# Fitting a nanobody to the toxin RelE

A glutamate sits among aromatic side chains on a helix of the addiction module toxin RelE, putting a negative charge beside a greasy patch. The variants of a nanobody ranked here all address that site.

Target sequence: MVTYNQTMRIIAKSRLKKYWETPGNEHLKSYLSEWYHFCEKQIWRTPQEVKDTLRNASIIASNRVIFNIKGNDYRIICAMDYPRLAMFIKFVGTHKEYDRVNASEVEND

Starting nanobody: EVQLLESGGGLVQPGGSLRLSCAASGFSFSDYAMSWVRQAPGKGPEWVSGIMVFLGITYYARSVKGRFTISRDNSKNTLYLQMNSLRAEDTAVYYCARHIYDIDDDDDFRTIDYRGQGTLVTVSS

Predicted complex (target, then binder):
Amino acid sequence: MVTYNQTMRIIAKSRLKKYWETPGNEHLKSYLSEWYHFCEKQIWRTPQEVKDTLRNASIIASNRVIFNIKGNDYRIICAMDYPRLAMFIKFVGTHKEYDRVNASEVEND
Amino acid sequence: EVQLLESGGGLVQPGGSLRLSCAASGFSFSDYAMSWVRQAPGKGPEWVSGIMVFLGITYYARSVKGRFTISRDNSKNTLYLQMNSLRAEDTAVYYCARHIYDIDDDDDFRTIDYRGQGTLVTVSS
């Protein structure tokens, strides 16, 4: 039996690219790219493991996690599929944009 | 007009310590991952250490891990390398480098778009 070290798969990096390619957001490229690559290297099988790795992350209903970027200025909301080691980016935005959205109910836009 | 100016190099005996500094200007320092790269005489460049913007995560080449410490002070636009337990093989010109991210590339420190003039570190008896 061949065993591979599987890490998180993040869907989709294009949501991050779209966000920083919006005028005024170019400075976030490094933060979002590093977040993406950091998460790709993780093995998160439970919400507690996410919280242990990133203490400022928020675990919310519907297998969703809020990741805080650049302090609390920006948020990424992911739907987590822990058995498949997958996470789906549902929201990228400012704190104000987040306040208008119920994070547990965010759908694909 | 991106400028990176390294300082703090010099002659030191084996087992000694040095602290390198890199003064950055002409760009928003806090928005870029930075690294130290060194080049020994007659050899190609060797990546030494890097520091990211997200969480300030630090990475080290195996040859320096446990002996060198990278840090940054974003309020002073300065990158640092504390080098302890220096060895003769650490002799090199040390360069401060700014990185361009490619989210499609697994190596966060692959691409350097600016590098300074360097500061010479000589470790010799």

Nothing was measured in a lab: every structure and outcome is a computed prediction. Residues are numbered sequentially along each chain, not by an antibody scheme. The glutamate is target E34, and all substitutions are in the binder's loops CDR2 and CDR3.

## Mutant 1

Q: In CDR3, I103 lies against target K13, K17, W20, S33 and Y36. Is I103→L expected to enhance or reduce affinity?

A: It is expected to reduce it. Leucine keeps those neighbours and adds target L16, but binder D108 loses its hydrogen bond to target H37. The different branching may nudge the loop.

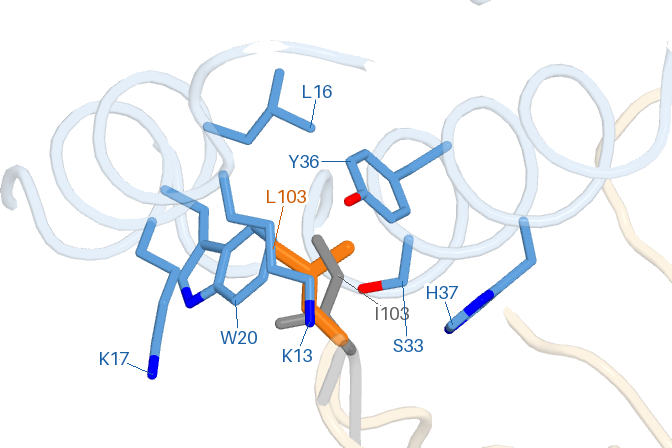
I103→L near target K13, W20 and Y36, with the old side chain gray, the new one orange and target residues blue. Each close-up shows one of several predicted models, with close polar atoms joined by dashes; the text follows the consensus of the predictions, so the two can differ.

## Mutant 2

Q: F54 in CDR2 nestles among target E34, W35, F38 and I69, while Y101 in CDR3 touches target S30 and S33. Would F54→R + Y101→L tighten or loosen the grip?

A: Loosen it greatly, the prediction says. No reliable binding pose emerges. A charge probably suits the aromatic patch poorly, though either substitution could be responsible.

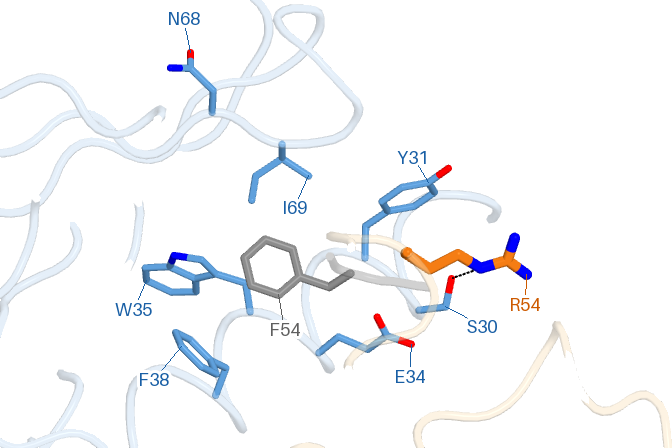
F54→R with target E34, W35 and F38.

## Mutant 3

Q: L55 in CDR2 touches target F38 and L54. In CDR3, D106 has no steady partner and D108 hydrogen-bonds to target H37. Would you expect L55→V + D106→P + D108→Y to help engagement?

A: No, predicted engagement seems unaffected, and the start remains the current lead. Valine reaches only target L54, proline meets target H37, and tyrosine makes no lasting contact. Gains and losses may cancel.

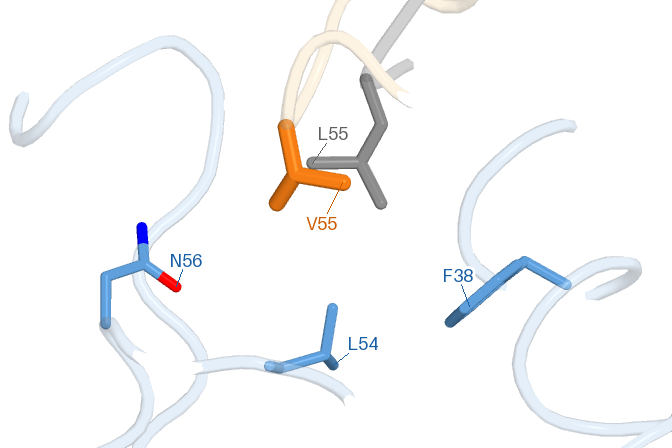
L55→V with target F38 and L54.

## Mutant 4

Q: I57 in CDR2 rests on target F38. Would one expect the I57→A mutant to bind less well than the current lead?

A: No, comparable binding is predicted, and the substitution is not kept. Alanine loses touch with the target, suggesting that this contact is dispensable here.

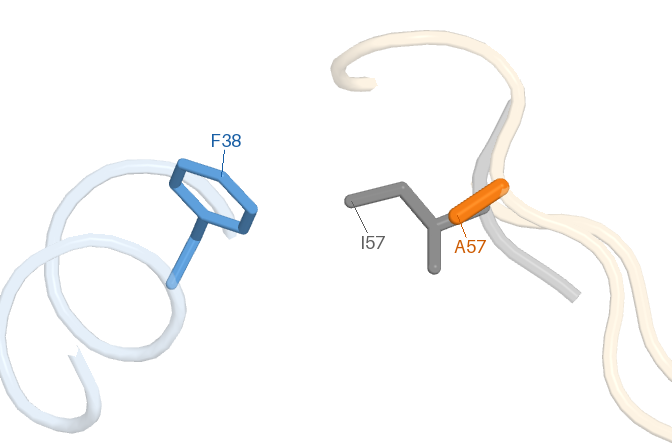
I57→A with target F38.

## Mutant 5

Q: M52 in CDR2 leans on target E34. Is M52→L expected to raise or lower affinity?

A: It is expected to raise it, and this mutant becomes the current lead. Leucine still meets target E34, although binder L55 lets go of target L54. Perhaps a less flexible side chain settles more readily along the glutamate's carbon stem.

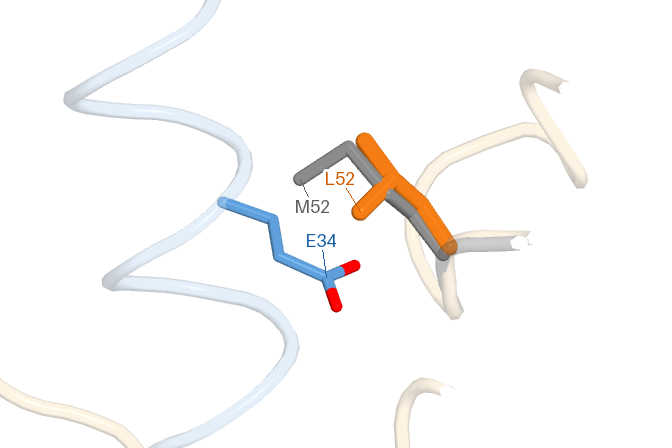
M52→L with target E34.

## Mutant 6

Q: Y59 in CDR2 has no steady partner, I103 fills the patch around target W20, and neighbouring D104 forms salt bridges with target K13 and K17. Would Y59→F + I103→L + D104→N tighten or loosen the grip?

A: The modelled grip is far looser. F59 stays unengaged and L103 still touches target W20, but N104 loses the salt bridges. Removing that charge plausibly compounds the cost of I103→L, though it is never tested alone.

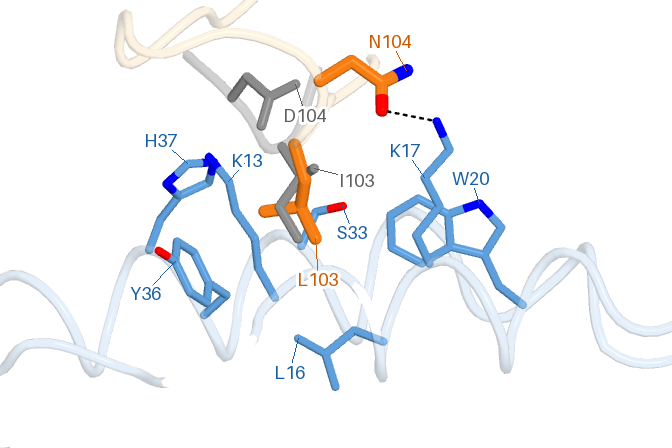
I103→L + D104→N with target K13, K17 and W20.

## Mutant 7

Q: In CDR2, V53 touches target Y31 and E34, and I57 touches target F38. Would you expect V53→I + I57→L to help the binder engage?

A: Yes, it is predicted to help, and both enter the current lead. I53 also reaches target S30, while binder L57 and L55 both meet target F38. Snugger hydrophobic packing is plausible, but neither substitution can be credited alone.

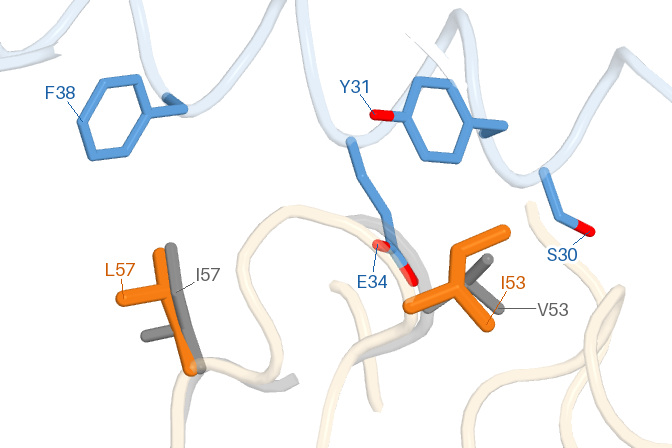
V53→I + I57→L with target S30, Y31, E34 and F38.

## Mutant 8

Q: Binder L52 rests on target E34, I103 on the target's W20 patch, and D105 in CDR3 grazes target H37. Is the L52→Y + I103→L + D105→I mutant expected to bind less well than the current lead?

A: Yes, much weaker binding is predicted. The new side chains keep similar neighbours, but the hydrogen bonds from binder Y101 to target E34 and from binder D108 to target H37 vanish. New contacts, including a salt bridge to target K29, apparently fail to compensate. The blame cannot be divided.

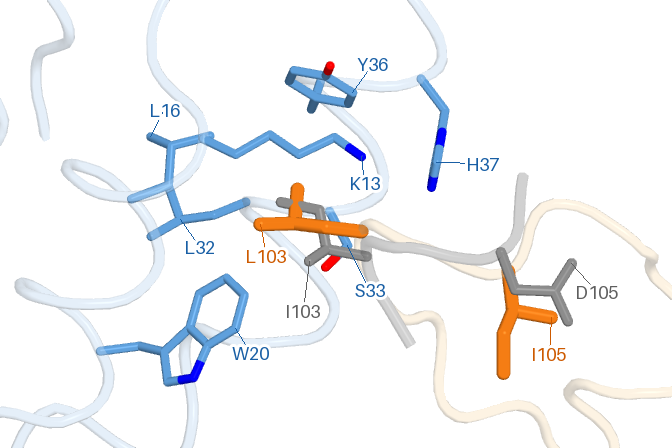
I103→L + D105→I with target W20, Y36 and H37.

## Mutant 9

Q: Binder L52 lies along target E34. Is L52→S expected to be affinity-enhancing or affinity-reducing?

A: It is expected to be strongly reducing. Serine hardly reaches the glutamate, and binder L57 parts from target F38. A small polar residue probably leaves a gap that leucine or methionine fills.

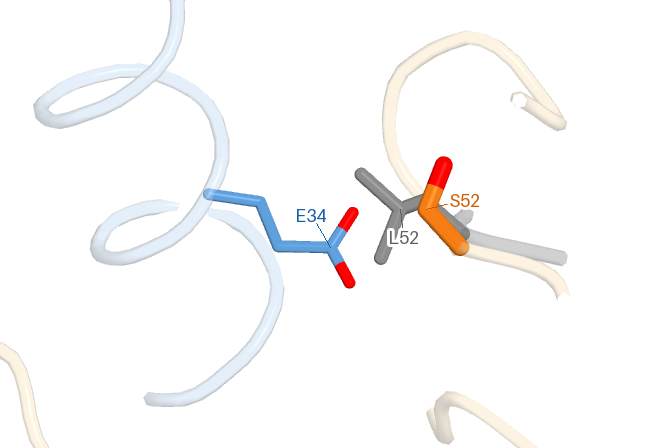
L52→S with target E34.

## Mutant 10

Q: Binder I53 sits against target S30, Y31 and E34, with a backbone hydrogen bond to the last. Would I53→H tighten or loosen the grip?

A: It is predicted to loosen it sharply. The binder can no longer be placed with confidence. A polar ring may fit badly in a space that accepts valine and isoleucine.

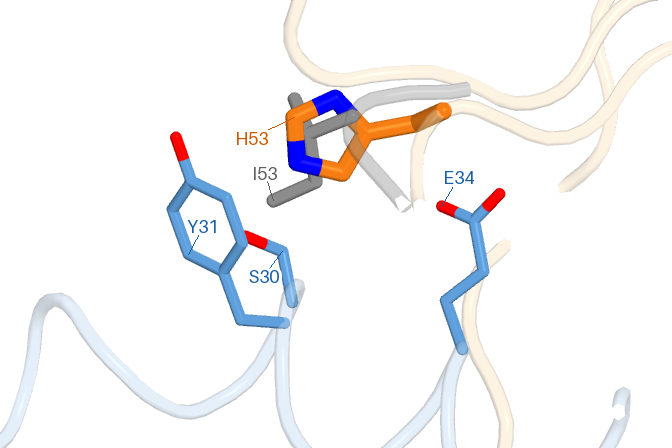
I53→H with target S30, Y31 and E34.

## Mutant 11

Q: Binder I53 touches target S30, Y31 and E34, I100 in CDR3 has no steady partner, and D108 bonds to target H37. Would you expect I53→V + I100→D + D108→P to help engagement?

A: Yes, computed engagement improves, making this the current lead. The pose shifts: V53 gives up target S30, D100 brushes target K29 and S30, and P108 makes no lasting contact. Binder Y101 now hydrogen-bonds to target K13 and rests on target W20, and D31 in CDR1 meets target H27. A rearranged CDR3 may explain the gain, but no substitution is isolated.

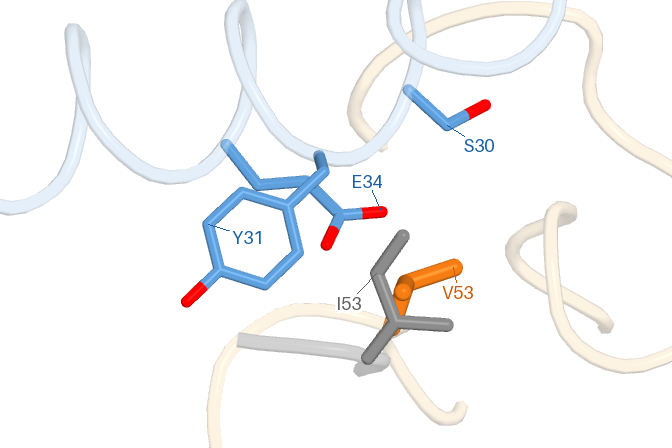
I53→V with target S30, Y31 and E34.

## Mutant 12

Q: Binder F54 now lies among target Y31, E34, W35 and F38, while Y101 contacts target K13, W20, K29, S33 and H37. Would one expect the F54→D + Y101→L mutant to bind less well?

A: Yes, far weaker binding is expected. No dependable pose remains. Both rings are gone, and aspartate could be repelled by target E34, though the two substitutions' effects cannot be separated.

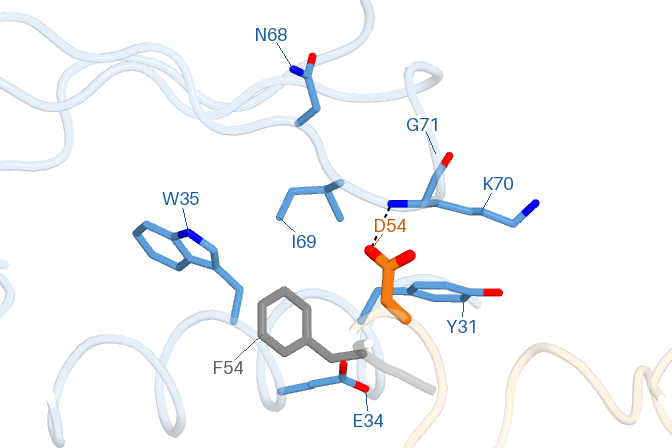
F54→D with target Y31, E34 and W35.

## Mutant 13

Q: Binder V53 and F54 both make backbone hydrogen bonds to target E34 and touch its aromatic neighbours. Is V53→H + F54→L expected to enhance or reduce affinity?

A: A large reduction is expected. The binder's placement becomes uncertain. Histidine at 53 has already had that effect alone, so this says little about leucine at 54.

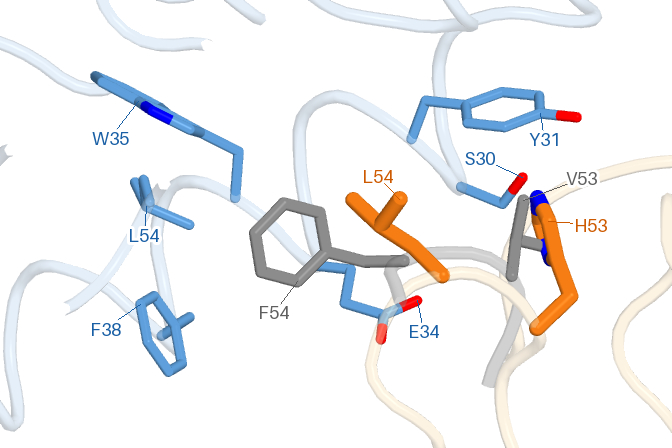
V53→H + F54→L with target Y31, E34, W35 and F38.

## Mutant 14

Q: H99 in CDR3 only skims target S30. Would H99→Y tighten or loosen the grip?

A: Loosen it, as modelled. Tyrosine skims the same serine, but despite some new contacts elsewhere, binder Y101 loses target K13, W20 and K29. The larger ring probably acts indirectly, through the loop's shape.

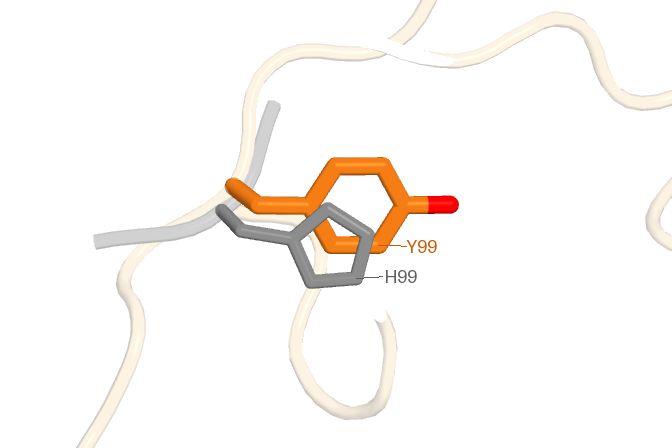
H99→Y, with no target residue near enough to draw.

## Mutant 15

Q: Binder V53 tucks against target Y31 and E34. Would you expect V53→W to help the binder engage?

A: No, it is predicted to hinder engagement severely. No convincing pose is found. Tryptophan is hydrophobic yet fares like histidine, suggesting that this spot lacks room for a ring.

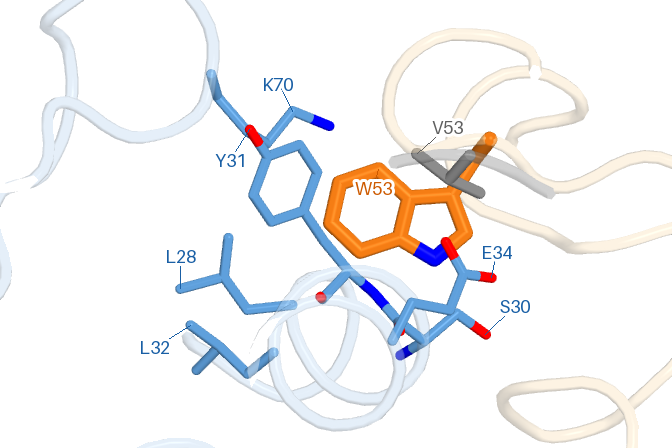
V53→W, laid onto the current lead's pose, with target S30, Y31 and E34.

## Mutant 16

Q: Binder D100 lightly touches target K29 and S30. Would one expect the D100→K mutant to bind less well than the current lead?

A: Yes, weaker binding is predicted. Lysine finds no steady partner, and binder Y101 again loses target K13, W20 and K29. A longer side chain may disturb the loop, and repulsion from target K29 could contribute.

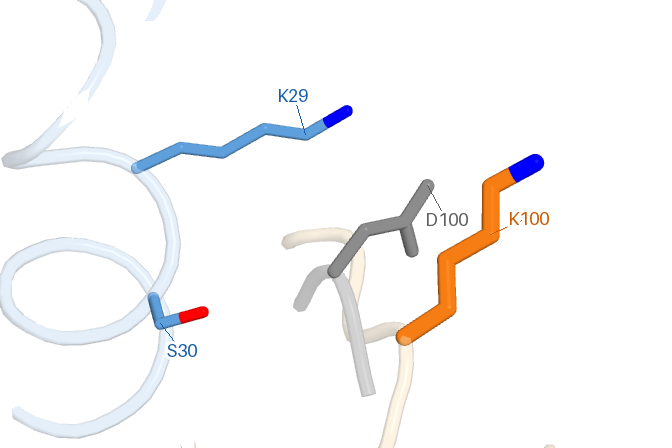
D100→K with target K29 and S30.

## Mutant 17

Q: Binder L52 meets target E34, L57 meets target F38, and D100 grazes target K29 and S30. Is L52→M + L57→Y + D100→E expected to raise or lower affinity?

A: It is expected to lower it greatly. M52 and Y57 keep those partners and E100 forms a salt bridge with target K29, yet binder Y101 leaves target K13, W20 and K29. That displacement and the return to methionine may outweigh the bridge, although each substitution's share is unknown.

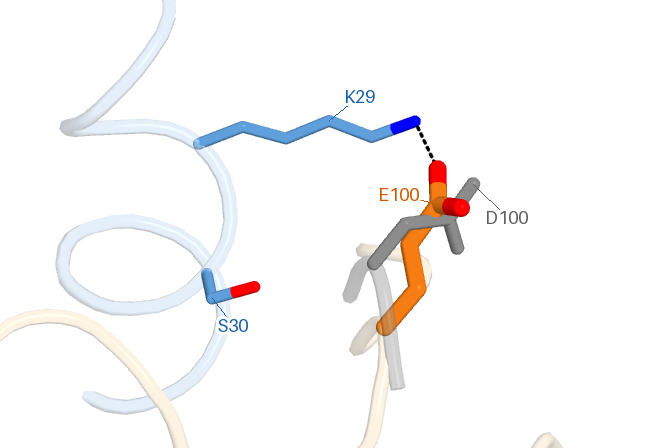
D100→E with target K29 and S30.

## What RelE wants from a binder

The best design overall is mutant 11, predicted to bind far better than the start. It carries M52→L + I57→L + I100→D + D108→P, with position 53 back at valine.

Final sequence: EVQLLESGGGLVQPGGSLRLSCAASGFSFSDYAMSWVRQAPGKGPEWVSGILVFLGLTYYARSVKGRFTISRDNSKNTLYLQMNSLRAEDTAVYYCARHDYDIDDDDPFRTIDYRGQGTLVTVSS

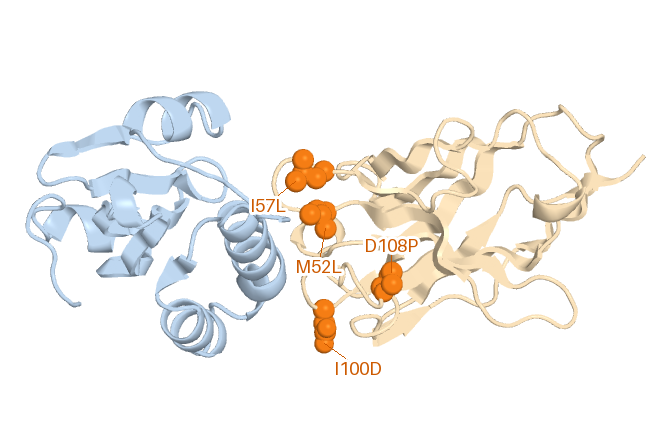
The whole final complex, with the target pale blue, the binder pale orange and side chains that differ from the start as orange spheres.

The predictions favor a hydrophobic CDR2 that covers target Y31, W35 and F38 while making backbone hydrogen bonds to target E34. In the binder, that means leucine at 52, valine or isoleucine at 53, and probably phenylalanine at 54, which is never changed alone. Leucines at 55 and 57 touch target F38, but those positions seem more forgiving.

In CDR3, they favor Y101 reaching target K13 and W20, apparently supported by binder H99 and D100. Acidic residues complete the modelled interface: binder D102 hydrogen-bonds to target H37, D105 pairs with target K41, and CDR1's D31 pairs with target K70. Isoleucine is preferred to leucine at 103 in the starting pose, though it is not among the final contacts.

The predictions argue against serine at 52, rings at 53, a charge at 54 combined with loss of Y101, and substitutions that pull Y101 from its partners, even when they add a salt bridge.